The target is a phosphopantetheine-binding protein from Actinomycetes, or possibly one domain of it. Its site is mostly helical, a patch of aromatic and aliphatic side chains with charged residues around it. The binder is a nanobody (VHH).

Target sequence: MALEQDDQLRALWREVLGPDADPAAGFINSGGDSFKAVLLATRVFETTGRDLDYLDVLEADGLDALRALVARTAPRG

Starting nanobody: DVQLQASGGGSVQAGGSLRLSCVASQNIFSNAVLGWYRQVPGSQRERVALIDDRRTDYAGSVEGRFTISRDNAKNSIYLQMNNLKPEDSAVYYCRATLDGSYWGQGTQVTVSS

Here is the predicted structure of the unmutated complex.
């Protein structure tokens, strides 16, 4: 279950930022902006129930930071 | 402080059209990401469409049938909904994302077979 969620977050990262996005690069450095941050936060909510603040997504320093955001965000019912 | 008012919902037969409107109480369009979401009872709210000053994005289930648009002079966004299907029945909400997230009250769309 945790491994499937991690795989799903990687897929969403690439869906929003592009298939060549480097998971070690930051969200902004990968071509992210406010629109893409809202979109990624929305997609994460739809798949995990975790309602991320889009500003935290915008400032994420890579996929591992996104994983940490998801891990510390309680799911909404 | 920002208030959003959604309207335009109603009942329509499958294949029909509706246009939803959402007006903001103040100018929210510089730097905001705007959108429409919908919710069926018992399910999570889902994205329908997003728009900013340059781009639009649509959920796959509505692409080609729905069009989001904005009118900056009227502080409004719209959702033109064509070729409606029963699965489009939901409460529709507009949203503005700035420094925080602001939601309108919902407007019901009911599509009968």
């Amino acid at each position: 279950m945790a491994l499937e969620q991690d795989d799903q977050l990687r897929a969403l990262w690439r869906e929003v930022l592009g298939p060549d996005a480097d998971p070690a690069a930051g969200f902004i450095n990968s071509g992210g902006d406010s629109f893409k941050a809202v979109l990624l936060a929305t997609r994460v909510f739809e798949t995990t129930g975790r309602d991320l603040d889009y500003l935290d997504v915008l400032e994420a320093d890579g996929l591992d930071a996104l994983r940490a955001l998801v891990a510390r965000t309680a799911p909404r019912g | 402080d920002v208030q959003l008012q959604a309207s335009g919902g109603g009942s329509v037969q499958a294949g029909g059209s509706l246009r939803l409107s959402c007006v903001a109480s103040q100018n929210i369009f510089s730097n905001a990401v705007l959108g429409w979401y919908r919710q069926v009872p018992g399910s999570q709210r889902e994205r329908v469409a997003l728009i900013d000053d340059r781009r639009t994005d649509y959920a796959g289930s509505v692409e080609g049938r729905f069009t989001i648009s904005r009118d900056n002079a009227k502080n409004s966004i719209y959702l033109q909904m064509n070729n409606l299907k029963p699965e489009d029945s939901a409460v529709y909400y507009c949203r503005a994302t700035l420094d925080g997230s602001y939601w309108g009250q919902g407007t019901q769309v009911t599509v009968s077979s």

Every structure and outcome here is computed, and none comes from an assay. Residues are numbered sequentially along each chain, without an antibody scheme.

At the start, the binder's Val33 in CDR1 and Leu50, Asp52, Arg55 and Asp57 in CDR2 gather around target Phe35. CDR3 meets target Val38 and Tyr54, while the framework reaches target Leu39, Thr42 and Phe45. Each round edits the incumbent, the best design so far, and edits are carried forward only if they improve on it.

## Round 1: Leu98

What does asparagine in place of the binder's Leu98 do to target engagement? The prediction is essentially no change. This CDR3 residue makes a backbone hydrogen bond to target Tyr54, and asparagine keeps it, which suggests that the leucine side chain contributes little.

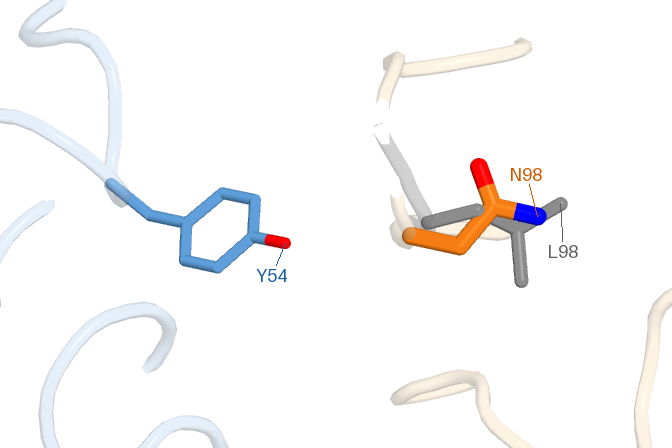
Asparagine (orange) in place of Leu98 (gray), with target Tyr54 in blue. In every panel, a dashed line is a polar contact in that particular model; the description keeps to bonds found in a majority of the models.

## Round 2: Asp52

Does tyrosine in place of the binder's Asp52 weaken or strengthen the association? It greatly weakens the predicted association. The short CDR2 aspartate rests against target Phe35, and with tyrosine the binder cannot be placed reliably. Pairing two aromatic rings sounds attractive, but there may be no room for the second.

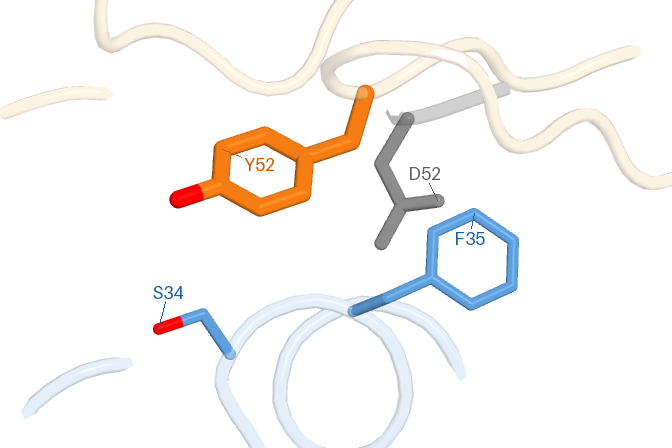
Tyrosine in place of Asp52, beside target Ser34 and Phe35.

## Round 3: Leu50

Would alanine in place of the binder's Leu50 mature affinity? No, predicted affinity erodes badly. This CDR2 leucine lies against target Phe35 and Leu39, while the variant has no dependable binding mode. A lone methyl group probably leaves a gap in the hydrophobic contact.

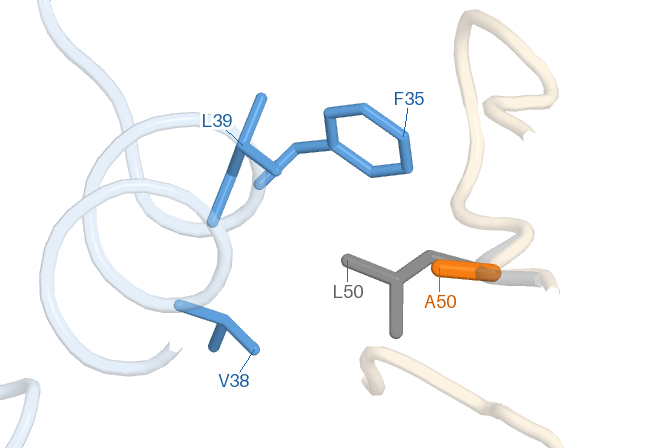
Alanine in place of Leu50, overlaid on the earlier pose, with target Phe35, Val38 and Leu39.

## Round 4: Val33 and Asp57

What happens to engagement when the binder has serine in place of Val33 and glutamate in place of Asp57? It is predicted to be much weaker. The valine touches target Ser34, Phe35 and Val38, and the aspartate touches target Phe35 and Leu39. The variant's placement is uncertain. Serine gives up nonpolar surface and glutamate adds length, and either could be responsible.

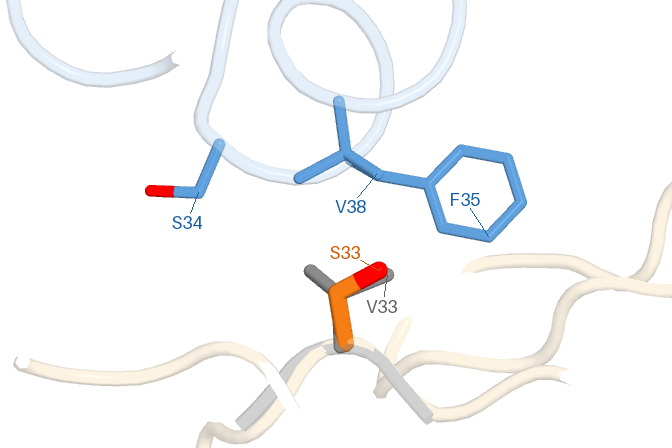
Serine in place of Val33, overlaid on the earlier pose, with target Ser34, Phe35 and Val38.

## Round 5: Leu98

Is the association weaker or stronger with isoleucine in place of the binder's Leu98? Neither, as modelled. The backbone hydrogen bond to target Tyr54 gives way to a glancing contact, so that bond appears dispensable in this setting.

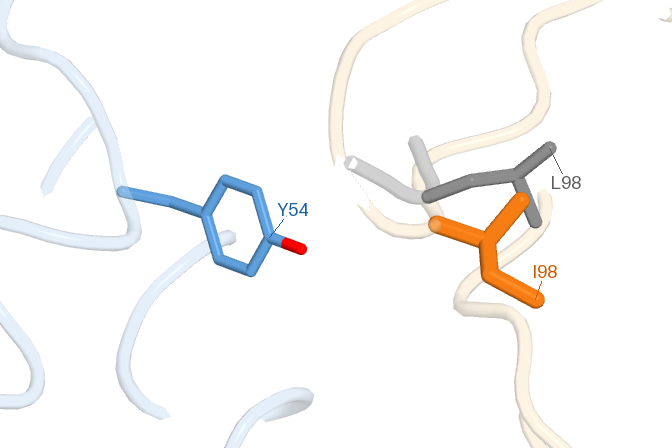
Isoleucine in place of Leu98, next to target Tyr54.

## Round 6: Leu98

Does tyrosine in place of the binder's Leu98 count as affinity maturation? No, computed affinity stays about flat. The backbone hydrogen bond to target Tyr54 survives, and the ring finds no new partner. Polar, branched and aromatic side chains have now all fared about as well as leucine, which stays.

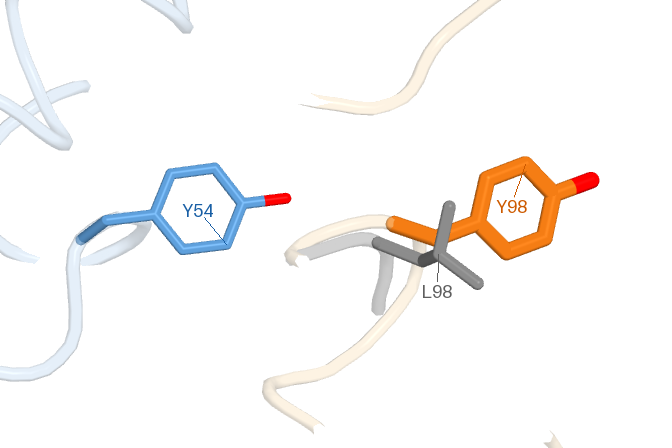
Tyrosine in place of Leu98, with target Tyr54.

## Round 7: Asp52

How does engagement respond to histidine in place of the binder's Asp52? It is expected to fall steeply. Aspartate sits against target Phe35, whereas histidine yields no trustworthy complex. Like tyrosine, it brings a ring and removes a negative charge, so shape or charge could explain the loss.

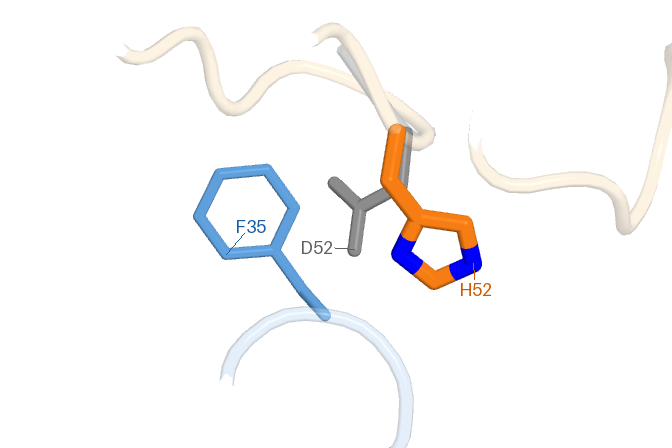
Histidine in place of Asp52, beside target Phe35.

## Round 8: Val33 and Leu98

Do tyrosine in place of Val33 and alanine in place of Leu98 loosen or tighten the binder's hold? They loosen the predicted hold severely. Neither the CDR1 contacts with target Ser34, Phe35 and Val38 nor the CDR3 bond to target Tyr54 can be followed in the poorly defined complex. Since position 98 has been tolerant, crowding by tyrosine is the likelier cause, though it is not tested alone.

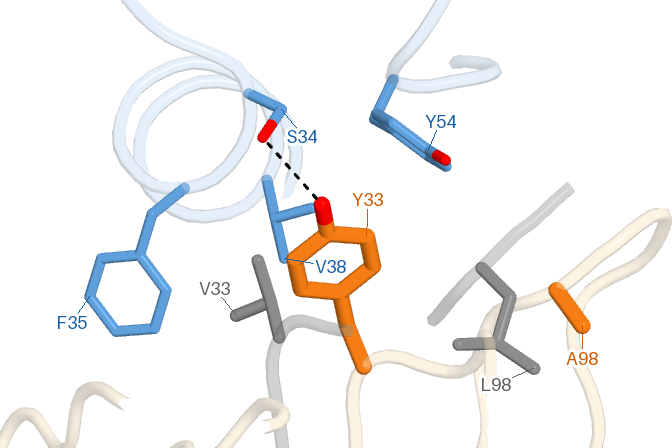
Tyrosine in place of Val33 and alanine in place of Leu98, with target Ser34, Phe35, Val38 and Tyr54.

## Round 9: Asp52 and Arg55

Would the binder's affinity mature with asparagine in place of Asp52 and alanine in place of Arg55? No, it is predicted to erode sharply. Both original residues touch target Phe35, and the arginine forms a salt bridge with target Asp33. The variant finds no convincing position. Alanine cannot make that bridge, but the asparagine may share the blame.

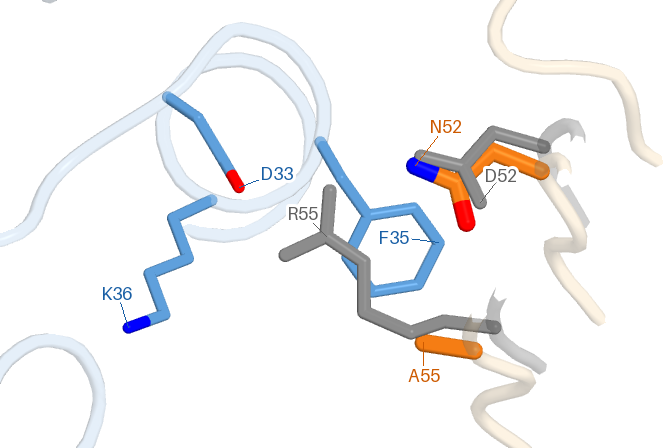
Alanine in place of Arg55 and asparagine in place of Asp52, with target Asp33, Phe35 and Lys36.

## Round 10: Asp57

What follows for engagement from tyrosine in place of the binder's Asp57? Modelled engagement is far weaker. Aspartate fits against target Phe35 and Leu39, but the variant's arrangement is unresolved. Hydrophobic neighbors apparently do not guarantee that a large ring will fit.

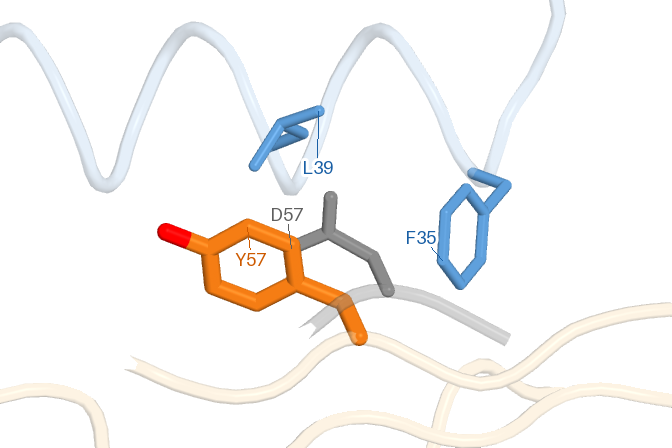
Tyrosine in place of Asp57, near target Phe35 and Leu39.

## Round 11: Asp52 and Asp57

Does glutamate in place of both Asp52 and Asp57 weaken or strengthen the binder's association? It weakens it greatly in the prediction. The two aspartates adjoin target Phe35, the second also meeting target Leu39, and the glutamates give no reliable fit. Charge is preserved, so an extra methylene seems too much at one or both positions.

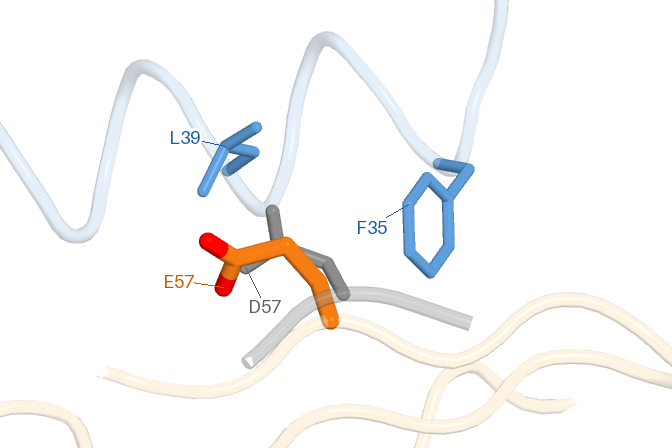
Glutamate in place of Asp57, with target Phe35 and Leu39.

## Round 12: Thr97 and Leu98

Do aspartate in place of Thr97 and arginine in place of Leu98 mature the binder's affinity? Yes, predicted affinity improves, and this variant becomes the incumbent. Aspartate keeps the threonine's contacts with target Val38 and Tyr54. Arginine only grazes that tyrosine, and the backbone hydrogen bond to it now comes from binder Asp99. CDR3 may be settling more comfortably, but neither edit can be credited alone.

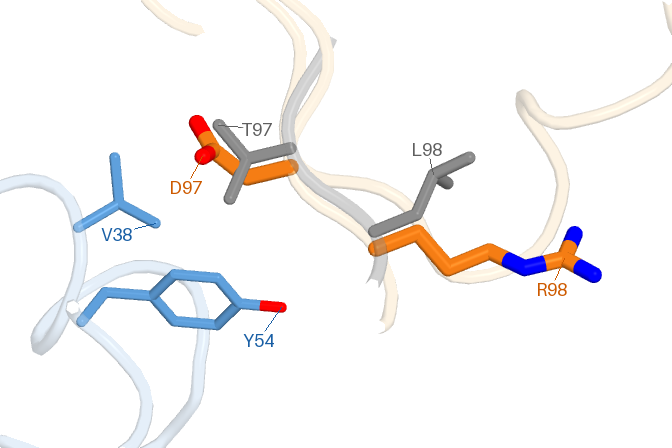
Aspartate in place of Thr97 and arginine in place of Leu98, with target Val38 and Tyr54.

## Round 13: Asp57

Where does serine in place of the binder's Asp57 leave engagement? Far below the new incumbent's, by prediction. Aspartate's fit against target Phe35 and Leu39 gives way to an ill-defined complex. Serine is small, so excess bulk cannot be the only way to upset this position.

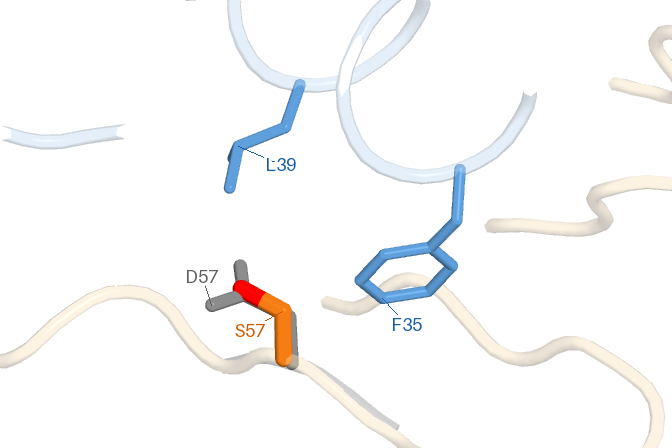
Serine in place of Asp57, beside target Phe35 and Leu39.

## Round 14: Asp57

With the edited CDR3, does tyrosine in place of the binder's Asp57 weaken or strengthen the association? Again the computed association is much weaker. This time the binder shifts, and position 57 leaves target Phe35 and Leu39 for target Val38 and Tyr54.

Binder Arg47, in the framework, loses its contact with target Leu39 and its backbone hydrogen bond to target Glu46. It also escapes the like charge of target Arg43, but that relief and the new ring contacts apparently fail to compensate.

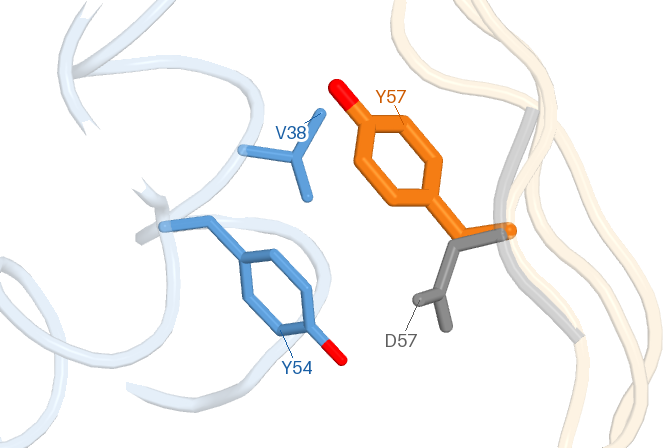
Tyrosine in place of Asp57, with the old binder overlaid on the new pose beside target Val38 and Tyr54.

## Round 15: Val33 and Leu50

Would isoleucine in place of Val33 and valine in place of Leu50 mature the binder's affinity? No, expected affinity drops a long way. In the incumbent these residues together cover target Ser34, Phe35, Val38 and Leu39, while the variant cannot be positioned with confidence. One side chain gains a carbon and the other loses one, which suggests that shape matters here beyond hydrophobicity.

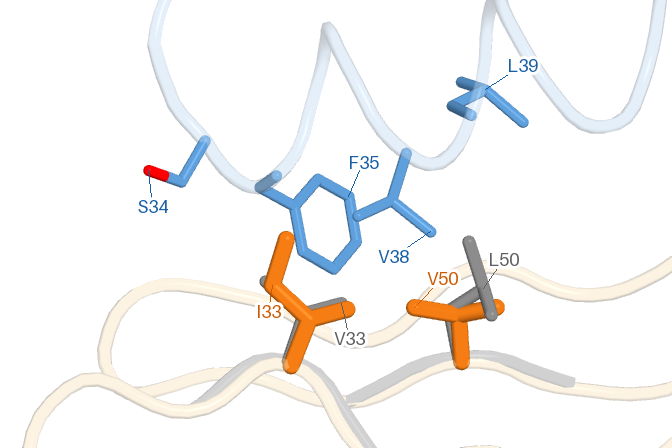
Isoleucine in place of Val33 and valine in place of Leu50, overlaid on the earlier pose, with target Ser34, Phe35, Val38 and Leu39.

## Round 16: Asp52

What does asparagine in place of the binder's Asp52 do to engagement by itself? Predicted engagement is weaker. Both side chains lie against target Phe35, so the contacts do not explain the loss. Asparagine keeps the shape but drops the charge, and it costs less than the rings did in the starting design, hinting that both properties count.

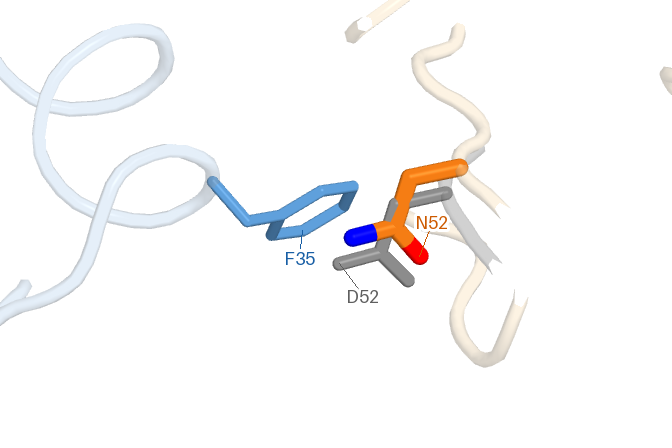
Asparagine in place of Asp52, next to target Phe35.

## Round 17: Ile51 and Thr56

Is the binder's association weakened or strengthened by arginine in place of Ile51 and alanine in place of Thr56? It is weakened, as modelled. Both CDR2 positions merely brush target Phe35 before and after. The contacts offer no explanation, though either edit might disturb the loop's own structure.

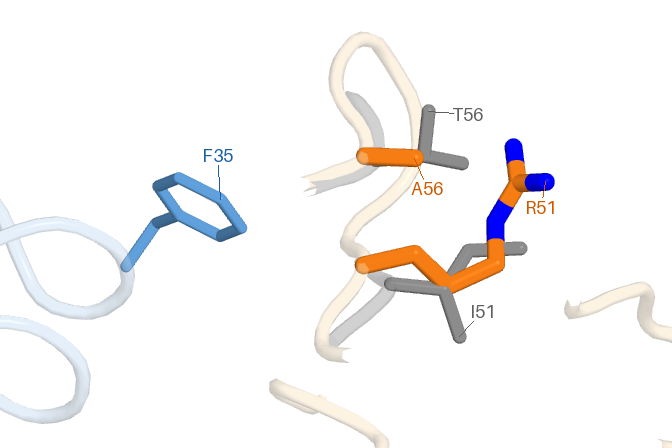
Arginine in place of Ile51 and alanine in place of Thr56, with target Phe35.

## Round 18: Asp57 and Asp99

Can alanine in place of Asp57 and glutamate in place of Asp99 mature the binder's affinity? No, computed affinity erodes heavily. Alanine still reaches target Phe35 but loses target Leu39, and glutamate trades the backbone hydrogen bond to target Tyr54 for a faint touch. Both loops give something up, and their shares cannot be separated.

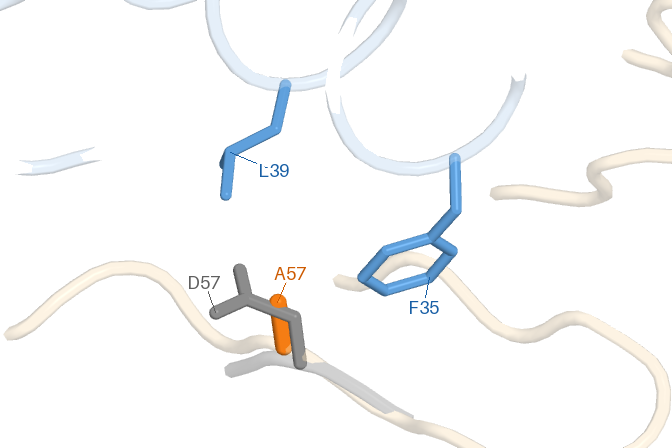
Alanine in place of Asp57, with target Phe35 and Leu39.

## Round 19: Asp99

What is the consequence for engagement of glycine in place of the binder's Asp99? Engagement is predicted to be stronger, and the edit joins the incumbent. The backbone hydrogen bond to target Tyr54 persists, so that contact does not account for the gain. Glycine may let CDR3 turn with less strain, or it may remove an unhelpful charge.

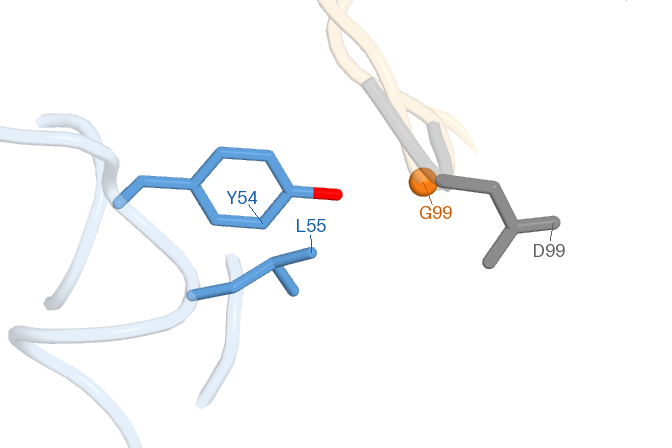
Glycine in place of Asp99, with target Tyr54 and Leu55.

## What this target wants

The best design overall has aspartate in place of Thr97, arginine in place of Leu98 and glycine in place of Asp99. It is predicted to engage far better than the start, with a confidently modelled interface.

Final nanobody: DVQLQASGGGSVQAGGSLRLSCVASQNIFSNAVLGWYRQVPGSQRERVALIDDRRTDYAGSVEGRFTISRDNAKNSIYLQMNNLKPEDSAVYYCRADRGGSYWGQGTQVTVSS

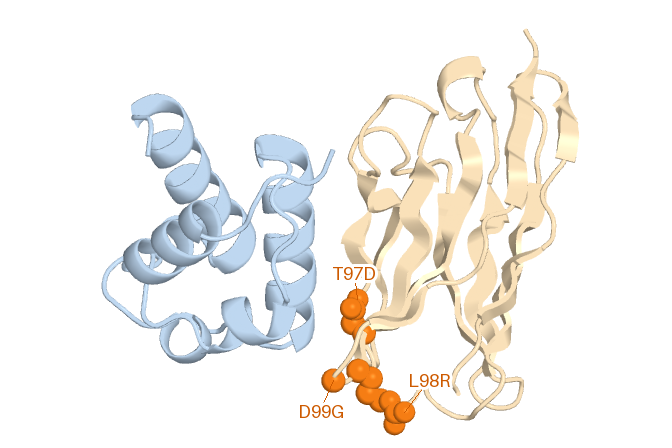
The whole final complex, with the target pale blue, the binder pale orange and the side chains that differ from the start as orange spheres.

Around target Phe35, Val38 and Leu39, the predictions favor keeping the binder's close fit: aliphatic Val33 and Leu50, and short, acidic Asp52 and Asp57. They also favor keeping binder Arg55 opposite target Asp33, although that arginine and the valine are only ever changed alongside other residues. The binder's framework, never edited, extends the interface through Tyr37 and residues 44 to 47, including a salt bridge from its Arg45 to target Asp51.

The room for improvement appears in CDR3, facing target Tyr54. There the predictions favor Asp97 paired with Arg98, at an otherwise tolerant position, followed by a glycine that keeps the backbone hydrogen bond. They argue against rings or neutral replacements at binder positions 52 and 57, against lengthening both acids, and against shortening Leu50. Near target Phe35, even conservative edits are predicted to cost affinity.